# Nanobody mutations against a DUF2007 domain-containing protein

A tyrosine on a helix, among valines, a phenylalanine and a methionine, marked the site addressed here on a DUF2007 domain-containing protein from Maricaulales. Acidic residues bordered this hydrophobic patch. All structures and binding effects described below were predicted by computation, and none was measured.

Target sequence: MKEIIRTNDVVFLSYAEMVLRDAGLHPVIFDNHSSVLDGSVIAIQRRLMVLDEEENEARETVLAIKKEYDTDND

Starting nanobody (VHH) sequence: QVKLEESGGGLVQAGRSLRLSCAASEHLSSFKLMGWFRQAPGKERESVAVILMSSGRTSYADSVKGRFTISRDNAKKTLYLQMNSLKPEDTAVYYCAADSSRSGSSTSWGQGTQVTVSS

Computed backbone of the complex, before any changes:
Amino acid sequence: MKEIIRTNDVVFLSYAEMVLRDAGLHPVIFDNHSSVLDGSVIAIQRRLMVLDEEENEARETVLAIKKEYDTDND
Amino acid sequence: QVKLEESGGGLVQAGRSLRLSCAASEHLSSFKLMGWFRQAPGKERESVAVILMSSGRTSYADSVKGRFTISRDNAKKTLYLQMNSLKPEDTAVYYCAADSSRSGSSTSWGQGTQVTVSS
């Protein structure tokens, strides 16, 4: 599997996952498992993964989302 | 500080409809993404519907496609979730969320509104 997105932005991650599913892709979200054995609090990031053969289409789709996301910047 | 306030929840019979509202403290054009999430007892919070504010493009969880519609009213600073053909499995606390950060992650959440669907 290939990592397409790594973020703590839950809303963006959810949107991207749903758009990829609508395109017929198979996104899977992996959490970074935090270790608490050393007593540290680690910010949880999530990874959106796709099948190896889906990488190019998934990256193009996410790029298109990011372009729309950025077009309304002040 | 961005404030989001959900309303419109309640007890409803299966097969009926409900419309949730999310009133924002600022104009919706200040948000990049908005969405509805839900959390049933003993389950993790899950995404229901998200709208990209620039284009109005929407995406839905498979479990709600064809039944739920996300929409907005910019004049009222309000996001909506129209929920048709409700099922008992739609029972959850529904949360409104908005993401406005351009340089870092910053998601604002409402307090939630309870939806209970009885058979």

Residues were numbered sequentially along each chain, without an antibody numbering scheme. In the starting model, the target's Tyr15 lay against Leu33 of the nanobody's first binding loop (CDR1) and against Val50, Leu52 and Ser59 of CDR2. The nanobody's Arg57 and Lys65 formed salt bridges with target Glu68 and Asp22, respectively. Each round made one mutation in the nanobody, starting from the best design so far.

## Round 1: serine 59 to aspartate

Mutating serine 59 to aspartate was disfavored by the calculation. This CDR2 serine had rested on the target's Tyr15 and Met18, and the mutant could not be placed on the target reliably. A carboxylate is costly to bury against hydrophobic side chains, and nearby target Asp22 may have added repulsion. Serine was kept.

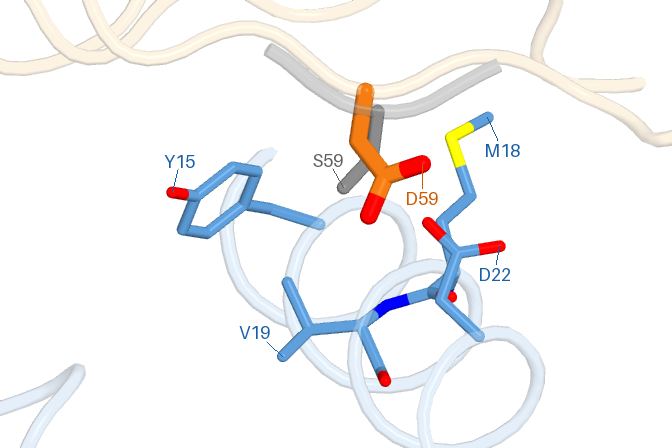
Serine 59 to aspartate, with the old side chain in gray, the new one in orange, and target Tyr15, Met18, Val19 and Asp22 in blue. Only one of the repeated predictions is pictured each time, with dashes for its possible hydrogen bonds; the discussion ignores those that don't recur across predictions.

## Round 2: threonine 107 to serine

Changing threonine 107 to serine in CDR3 left computed binding essentially unchanged. The threonine had only grazed target Asp9 and Val11, whereas the serine hydrogen-bonded to Asp9. Such a bond competes with water, which may explain why it brought no clear gain. Threonine stayed.

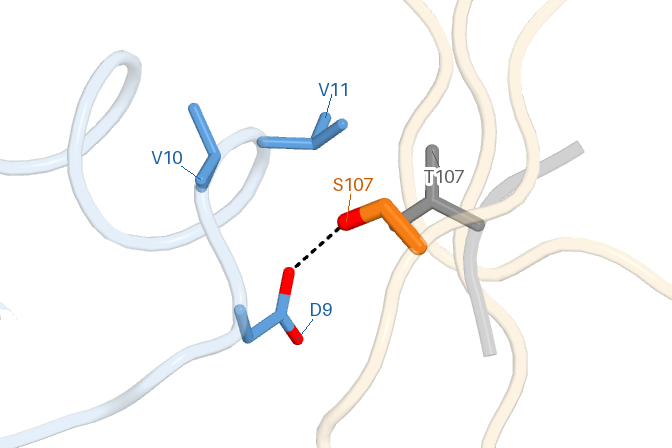
Threonine 107 to serine, beside target Asp9, Val10 and Val11.

## Round 3: arginine 57 to leucine

With arginine 57 to leucine, the modelled interaction got weaker. The CDR2 arginine had formed a salt bridge with target Glu68, which a short, uncharged leucine cannot do. The mutant's position on the target was uncertain, so the lost charge pair was a likely rather than a demonstrated cause. Arginine was retained.

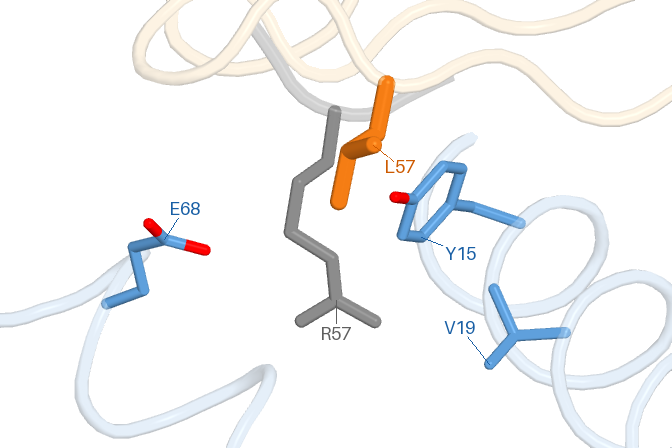
Arginine 57 to leucine, with target Tyr15, Val19 and Glu68.

## Round 4: leucine 33 to phenylalanine

Computed binding went up with leucine 33 to phenylalanine. Both side chains sat against target Val11, Phe12, Tyr15 and Tyr69, a largely aromatic cluster suited to hydrophobic partners. New contacts arose elsewhere: the nanobody's Val50 reached Val11, Ser55 reached Glu68, and Asp99 reached Asp9. The gain may therefore have reflected a shift of the whole interface in this particular design. Phe33 was carried forward.

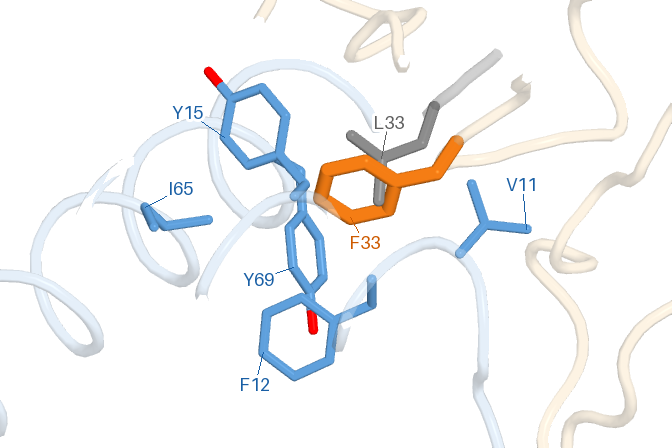
Leucine 33 to phenylalanine, among target Val11, Phe12, Tyr15, Ile65 and Tyr69.

## Round 5: valine 50 to phenylalanine

Valine 50 to phenylalanine was strongly disfavored by the calculation. The CDR2 valine had fitted against target Val11, Tyr15 and Met18, and no dependable arrangement of the complex emerged with phenylalanine. The ring was probably too large for a space that valine already filled, and the mutation was dropped.

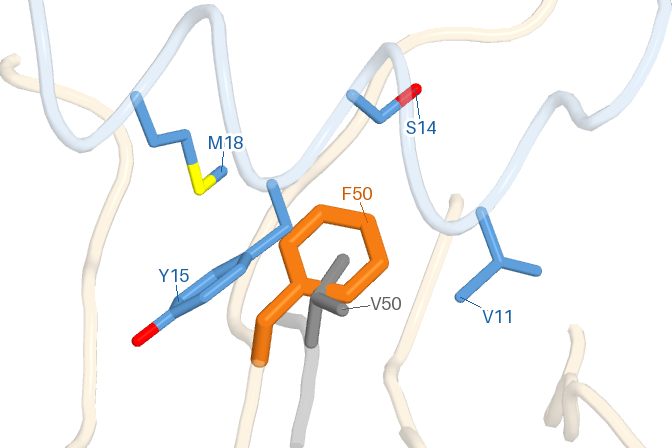
Valine 50 to phenylalanine, facing target Val11, Ser14, Tyr15 and Met18.

## Round 6: leucine 52 to methionine

The modelled interaction got stronger when leucine 52 was mutated to methionine. In the best design so far, this CDR2 leucine touched target Glu68 and Tyr69. Methionine kept both contacts and also reached Tyr15. Its longer, unbranched side chain plausibly bridged the two tyrosines more easily, and sulfur sits well against aromatic rings. Met52 was adopted.

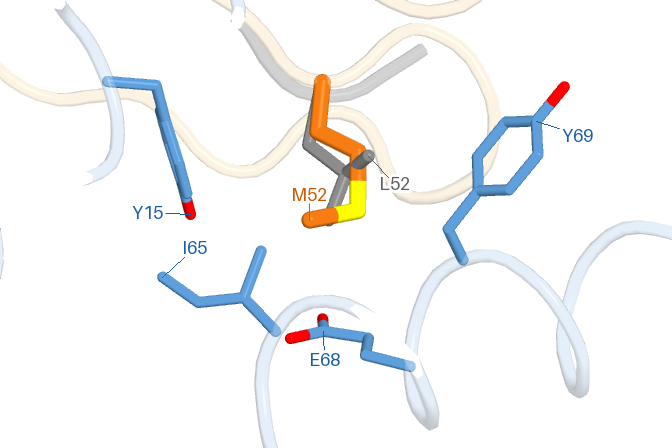
Leucine 52 to methionine, with target Tyr15, Ile65, Glu68 and Tyr69.

## Round 7: valine 50 to phenylalanine, with Met52 present

Valine 50 to phenylalanine, now made alongside Met52, sent computed binding sharply down. This time the ring could be located, touching target Ser14 as well as the valine's partners Val11, Tyr15 and Met18. The wider contact did not explain the loss, but crowding would fit both attempts at this position. Val50 remained.

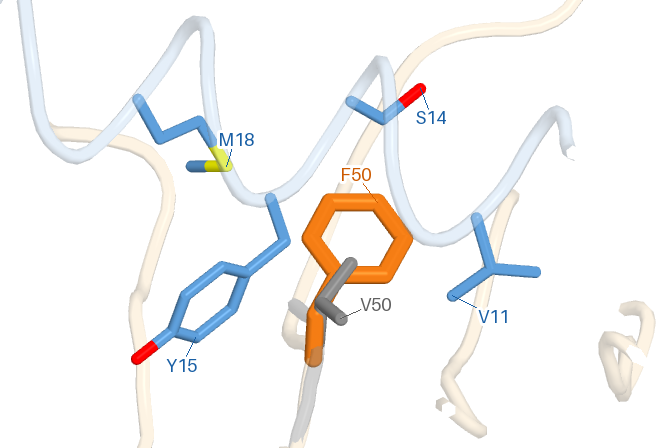
Valine 50 to phenylalanine in the Met52 design, with target Val11, Ser14, Tyr15 and Met18.

## Round 8: aspartate 99 to serine

The calculation was indifferent to aspartate 99 to serine. The CDR3 aspartate had lain close to the like-charged target Asp9, but had also hydrogen-bonded to the backbone of Val11 and Phe12. Serine replaced the repulsion with a hydrogen bond to Asp9 and still touched Val11. However, those backbone bonds disappeared, as did one between the nanobody's Thr107 and target Asn8. Gains and losses apparently cancelled, and Asp99 was left in place.

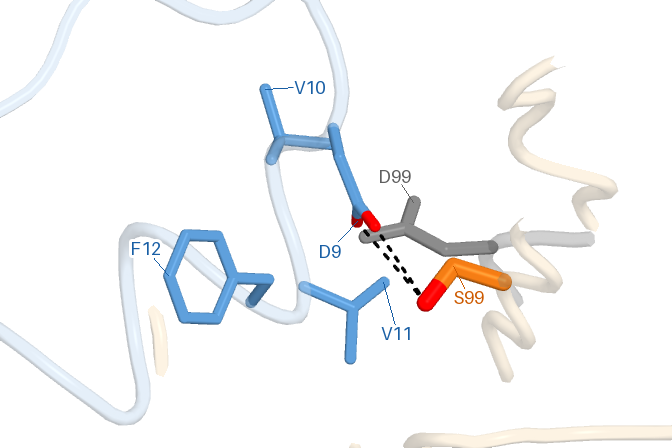
Aspartate 99 to serine, near target Asp9, Val10, Val11 and Phe12.

## Round 9: threonine 107 to valine

Threonine 107 to valine was favored by the calculation. By this stage the threonine touched target Val10 and hydrogen-bonded to the backbone of Asn8 and Val10. Valine, similar in shape but lacking the hydroxyl, lay against Asp9 and Val11 instead.

Elsewhere, the nanobody's Phe37 lost contact with Val10, Val50 lost contact with Val11, and Asp99 lost its bond to the Val11 backbone. Since serine had made no difference at position 107, nonpolar contact with Val11 may have mattered more there than hydrogen bonding. Val107 was carried forward.

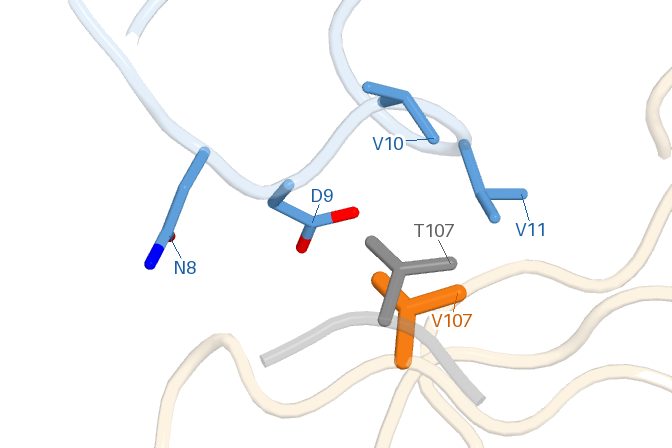
Threonine 107 to valine, with target Asn8, Asp9, Val10 and Val11.

## Round 10: serine 54 to tyrosine

Serine 54 to tyrosine made the modelled interaction weaker. The CDR2 serine had touched Asp72 in the target's C-terminal tail, while tyrosine touched Thr71 instead. This polar stretch presumably offered little hydrophobic surface to bury a large ring, although the exchange of contacts alone did not establish a cause. Serine was kept.

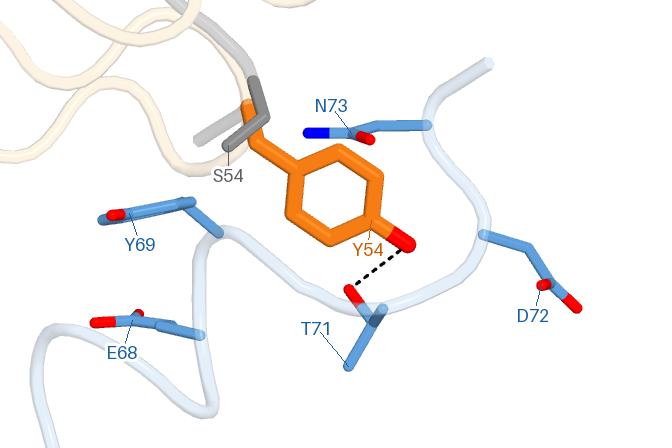
Serine 54 to tyrosine, beside target Glu68, Tyr69, Thr71, Asp72 and Asn73.

## Round 11: methionine 34 to lysine

Computed binding went down with methionine 34 to lysine. Either side chain at this CDR1 position made only marginal contact with target Val11, so the interface offered no explanation. This position usually points into the nanobody's core, where a charge could disturb the support for neighboring residue 33. Methionine was retained.

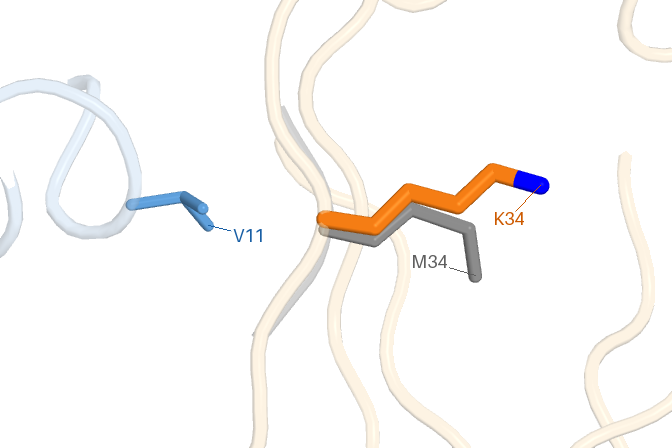
Methionine 34 to lysine, with target Val11.

## Round 12: phenylalanine 33 to leucine

Phenylalanine 33 to leucine, which restored the starting residue, made the modelled interaction stronger. In the best design so far, the phenylalanine touched target Val11, Phe12 and Tyr15 but no longer Tyr69, a contact that leucine recovered. The backbones of nanobody Ser29 and Phe31 gained hydrogen bonds to target Asn73, and Ser54 traded its Asp72 contact for a bond to the Glu68 backbone.

Met52 and Val107 had both been added since round 4, so the preferred size at position 33 seemed to depend on the surrounding interface. Leu33 was adopted.

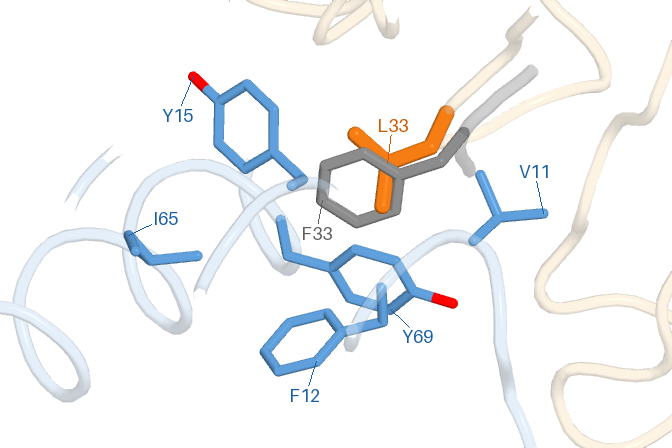
Phenylalanine 33 to leucine, among target Val11, Phe12, Tyr15, Ile65 and Tyr69.

## Round 13: methionine 52 to lysine

Methionine 52 to lysine drove computed binding far down. Lysine still touched target Tyr15 and Glu68 and formed a salt bridge with Asp72, but it lost Tyr69. The hydrogen bonds gained in round 12 also vanished. A charge pair with the tail apparently could not replace nonpolar packing between the tyrosines, and Met52 stayed.

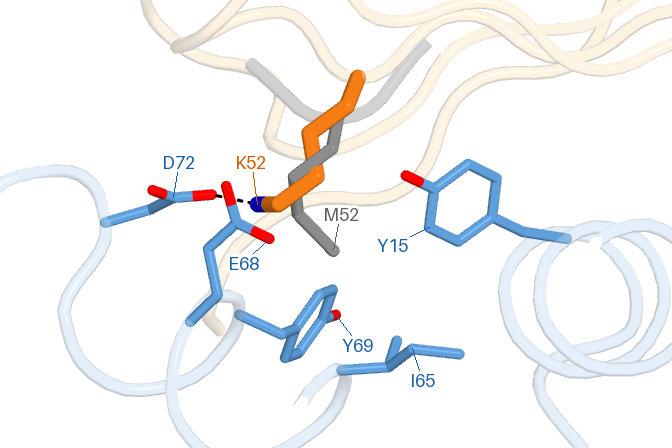
Methionine 52 to lysine, with target Tyr15, Ile65, Glu68, Tyr69 and Asp72.

## Round 14: leucine 33 to isoleucine

Leucine 33 to isoleucine was neither favored nor disfavored by the calculation. Both isomers contacted target Val11, Phe12, Tyr15 and Tyr69. The nanobody's Ser59 exchanged its Tyr15 contact for a hydrogen bond to Asp22, and Asp99 picked up contact with Val11. The cluster seemed to accept either branching pattern, and leucine was kept.

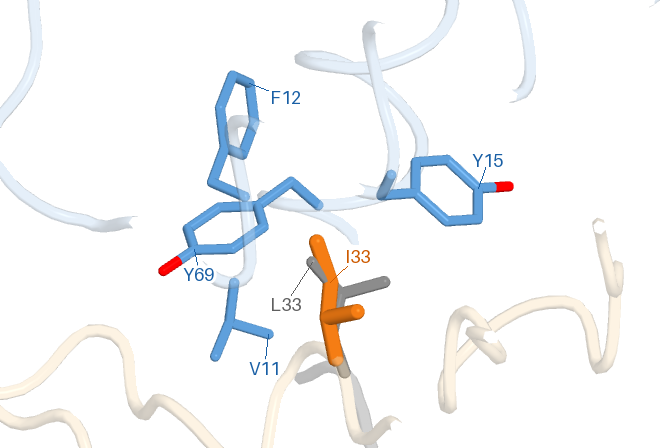
Leucine 33 to isoleucine, against target Val11, Phe12, Tyr15 and Tyr69.

## Round 15: serine 105 to alanine

The modelled interaction held steady with serine 105 to alanine. The CDR3 serine had only brushed target Asp9, and alanine was similarly peripheral to Asp9 and Tyr69. The hydroxyl appeared to contribute little, and the mutation was not carried forward.

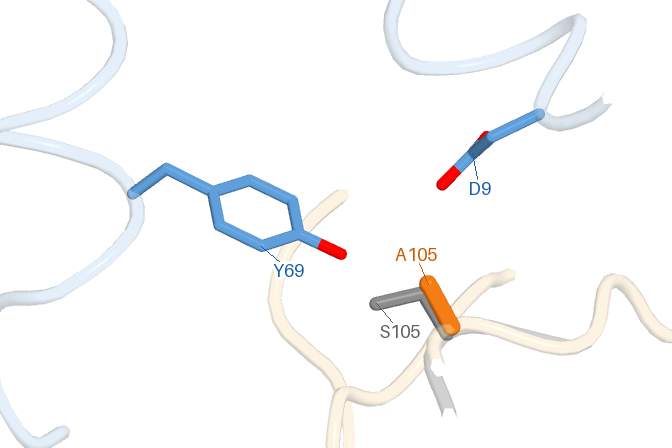
Serine 105 to alanine, near target Asp9 and Tyr69.

## Round 16: alanine 97 to tyrosine

The calculation heavily disfavored alanine 97 to tyrosine. At the base of CDR3, alanine had scarcely reached target Val11, whereas tyrosine pressed against it. The nanobody's Phe37 lost Val11, Ser59 lost Tyr15, and Asp99 moved from Asp9 to Val11, while Ser47 gained a hydrogen bond to target Ser14. The ring probably wedged into an occupied space and displaced established packing. Alanine was retained.

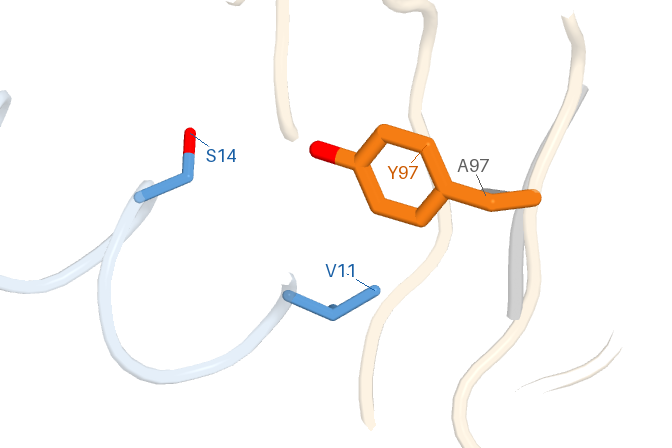
Alanine 97 to tyrosine, with target Val11 and Ser14.

## Round 17: serine 29 to asparagine

Computed binding stayed about level after serine 29 to asparagine. This CDR1 residue hydrogen-bonded to target Asn73 through its backbone, so the bond survived the change of side chain. Asparagine added some contact with Asn73, to no clear effect, and serine remained.

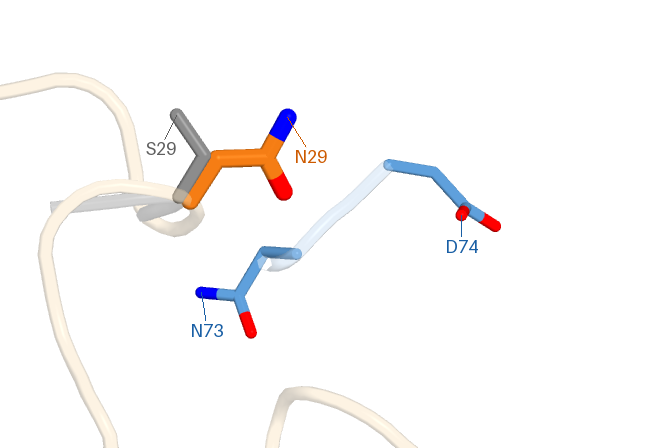
Serine 29 to asparagine, beside target Asn73 and Asp74.

## The resulting design

The best design overall came from round 12 and differed from the start by leucine 52 to methionine and threonine 107 to valine. Its predicted binding was far stronger than that of the starting nanobody, and its interface was modelled with confidence.

Final nanobody sequence: QVKLEESGGGLVQAGRSLRLSCAASEHLSSFKLMGWFRQAPGKERESVAVIMMSSGRTSYADSVKGRFTISRDNAKKTLYLQMNSLKPEDTAVYYCAADSSRSGSSVSWGQGTQVTVSS

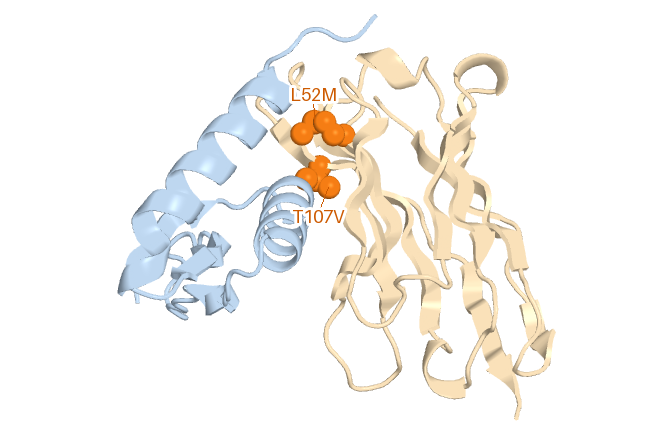
The whole final complex, with the target in pale blue, the nanobody in pale orange, and the side chains that differ from the start as orange spheres.

## What this target wanted from a binder

The predictions favored closely fitted hydrophobic side chains around the target's Val11, Phe12, Tyr15, Met18 and Tyr69. On the nanobody, this meant leucine or isoleucine at 33, methionine at 52 between the tyrosines, a compact valine at 50, and valine at 107 against Val11. Phenylalanine at 33 helped only in the starting context. Framework Phe37 and Trp109 also contributed packing in the final model, though neither was varied.

Around this patch, the predictions favored keeping Arg57 paired with target Glu68 and small serines at 54 and 59. The mutations tried at 29, 99 and 105 made little difference.

The features to avoid were large rings at 50, 54 and 97, an acid at 59, loss of the arginine at 57, and lysine in place of either Met34 or Met52. An added hydrogen bond or salt bridge did not in itself raise computed binding, least of all when it came at the cost of the hydrophobic fit.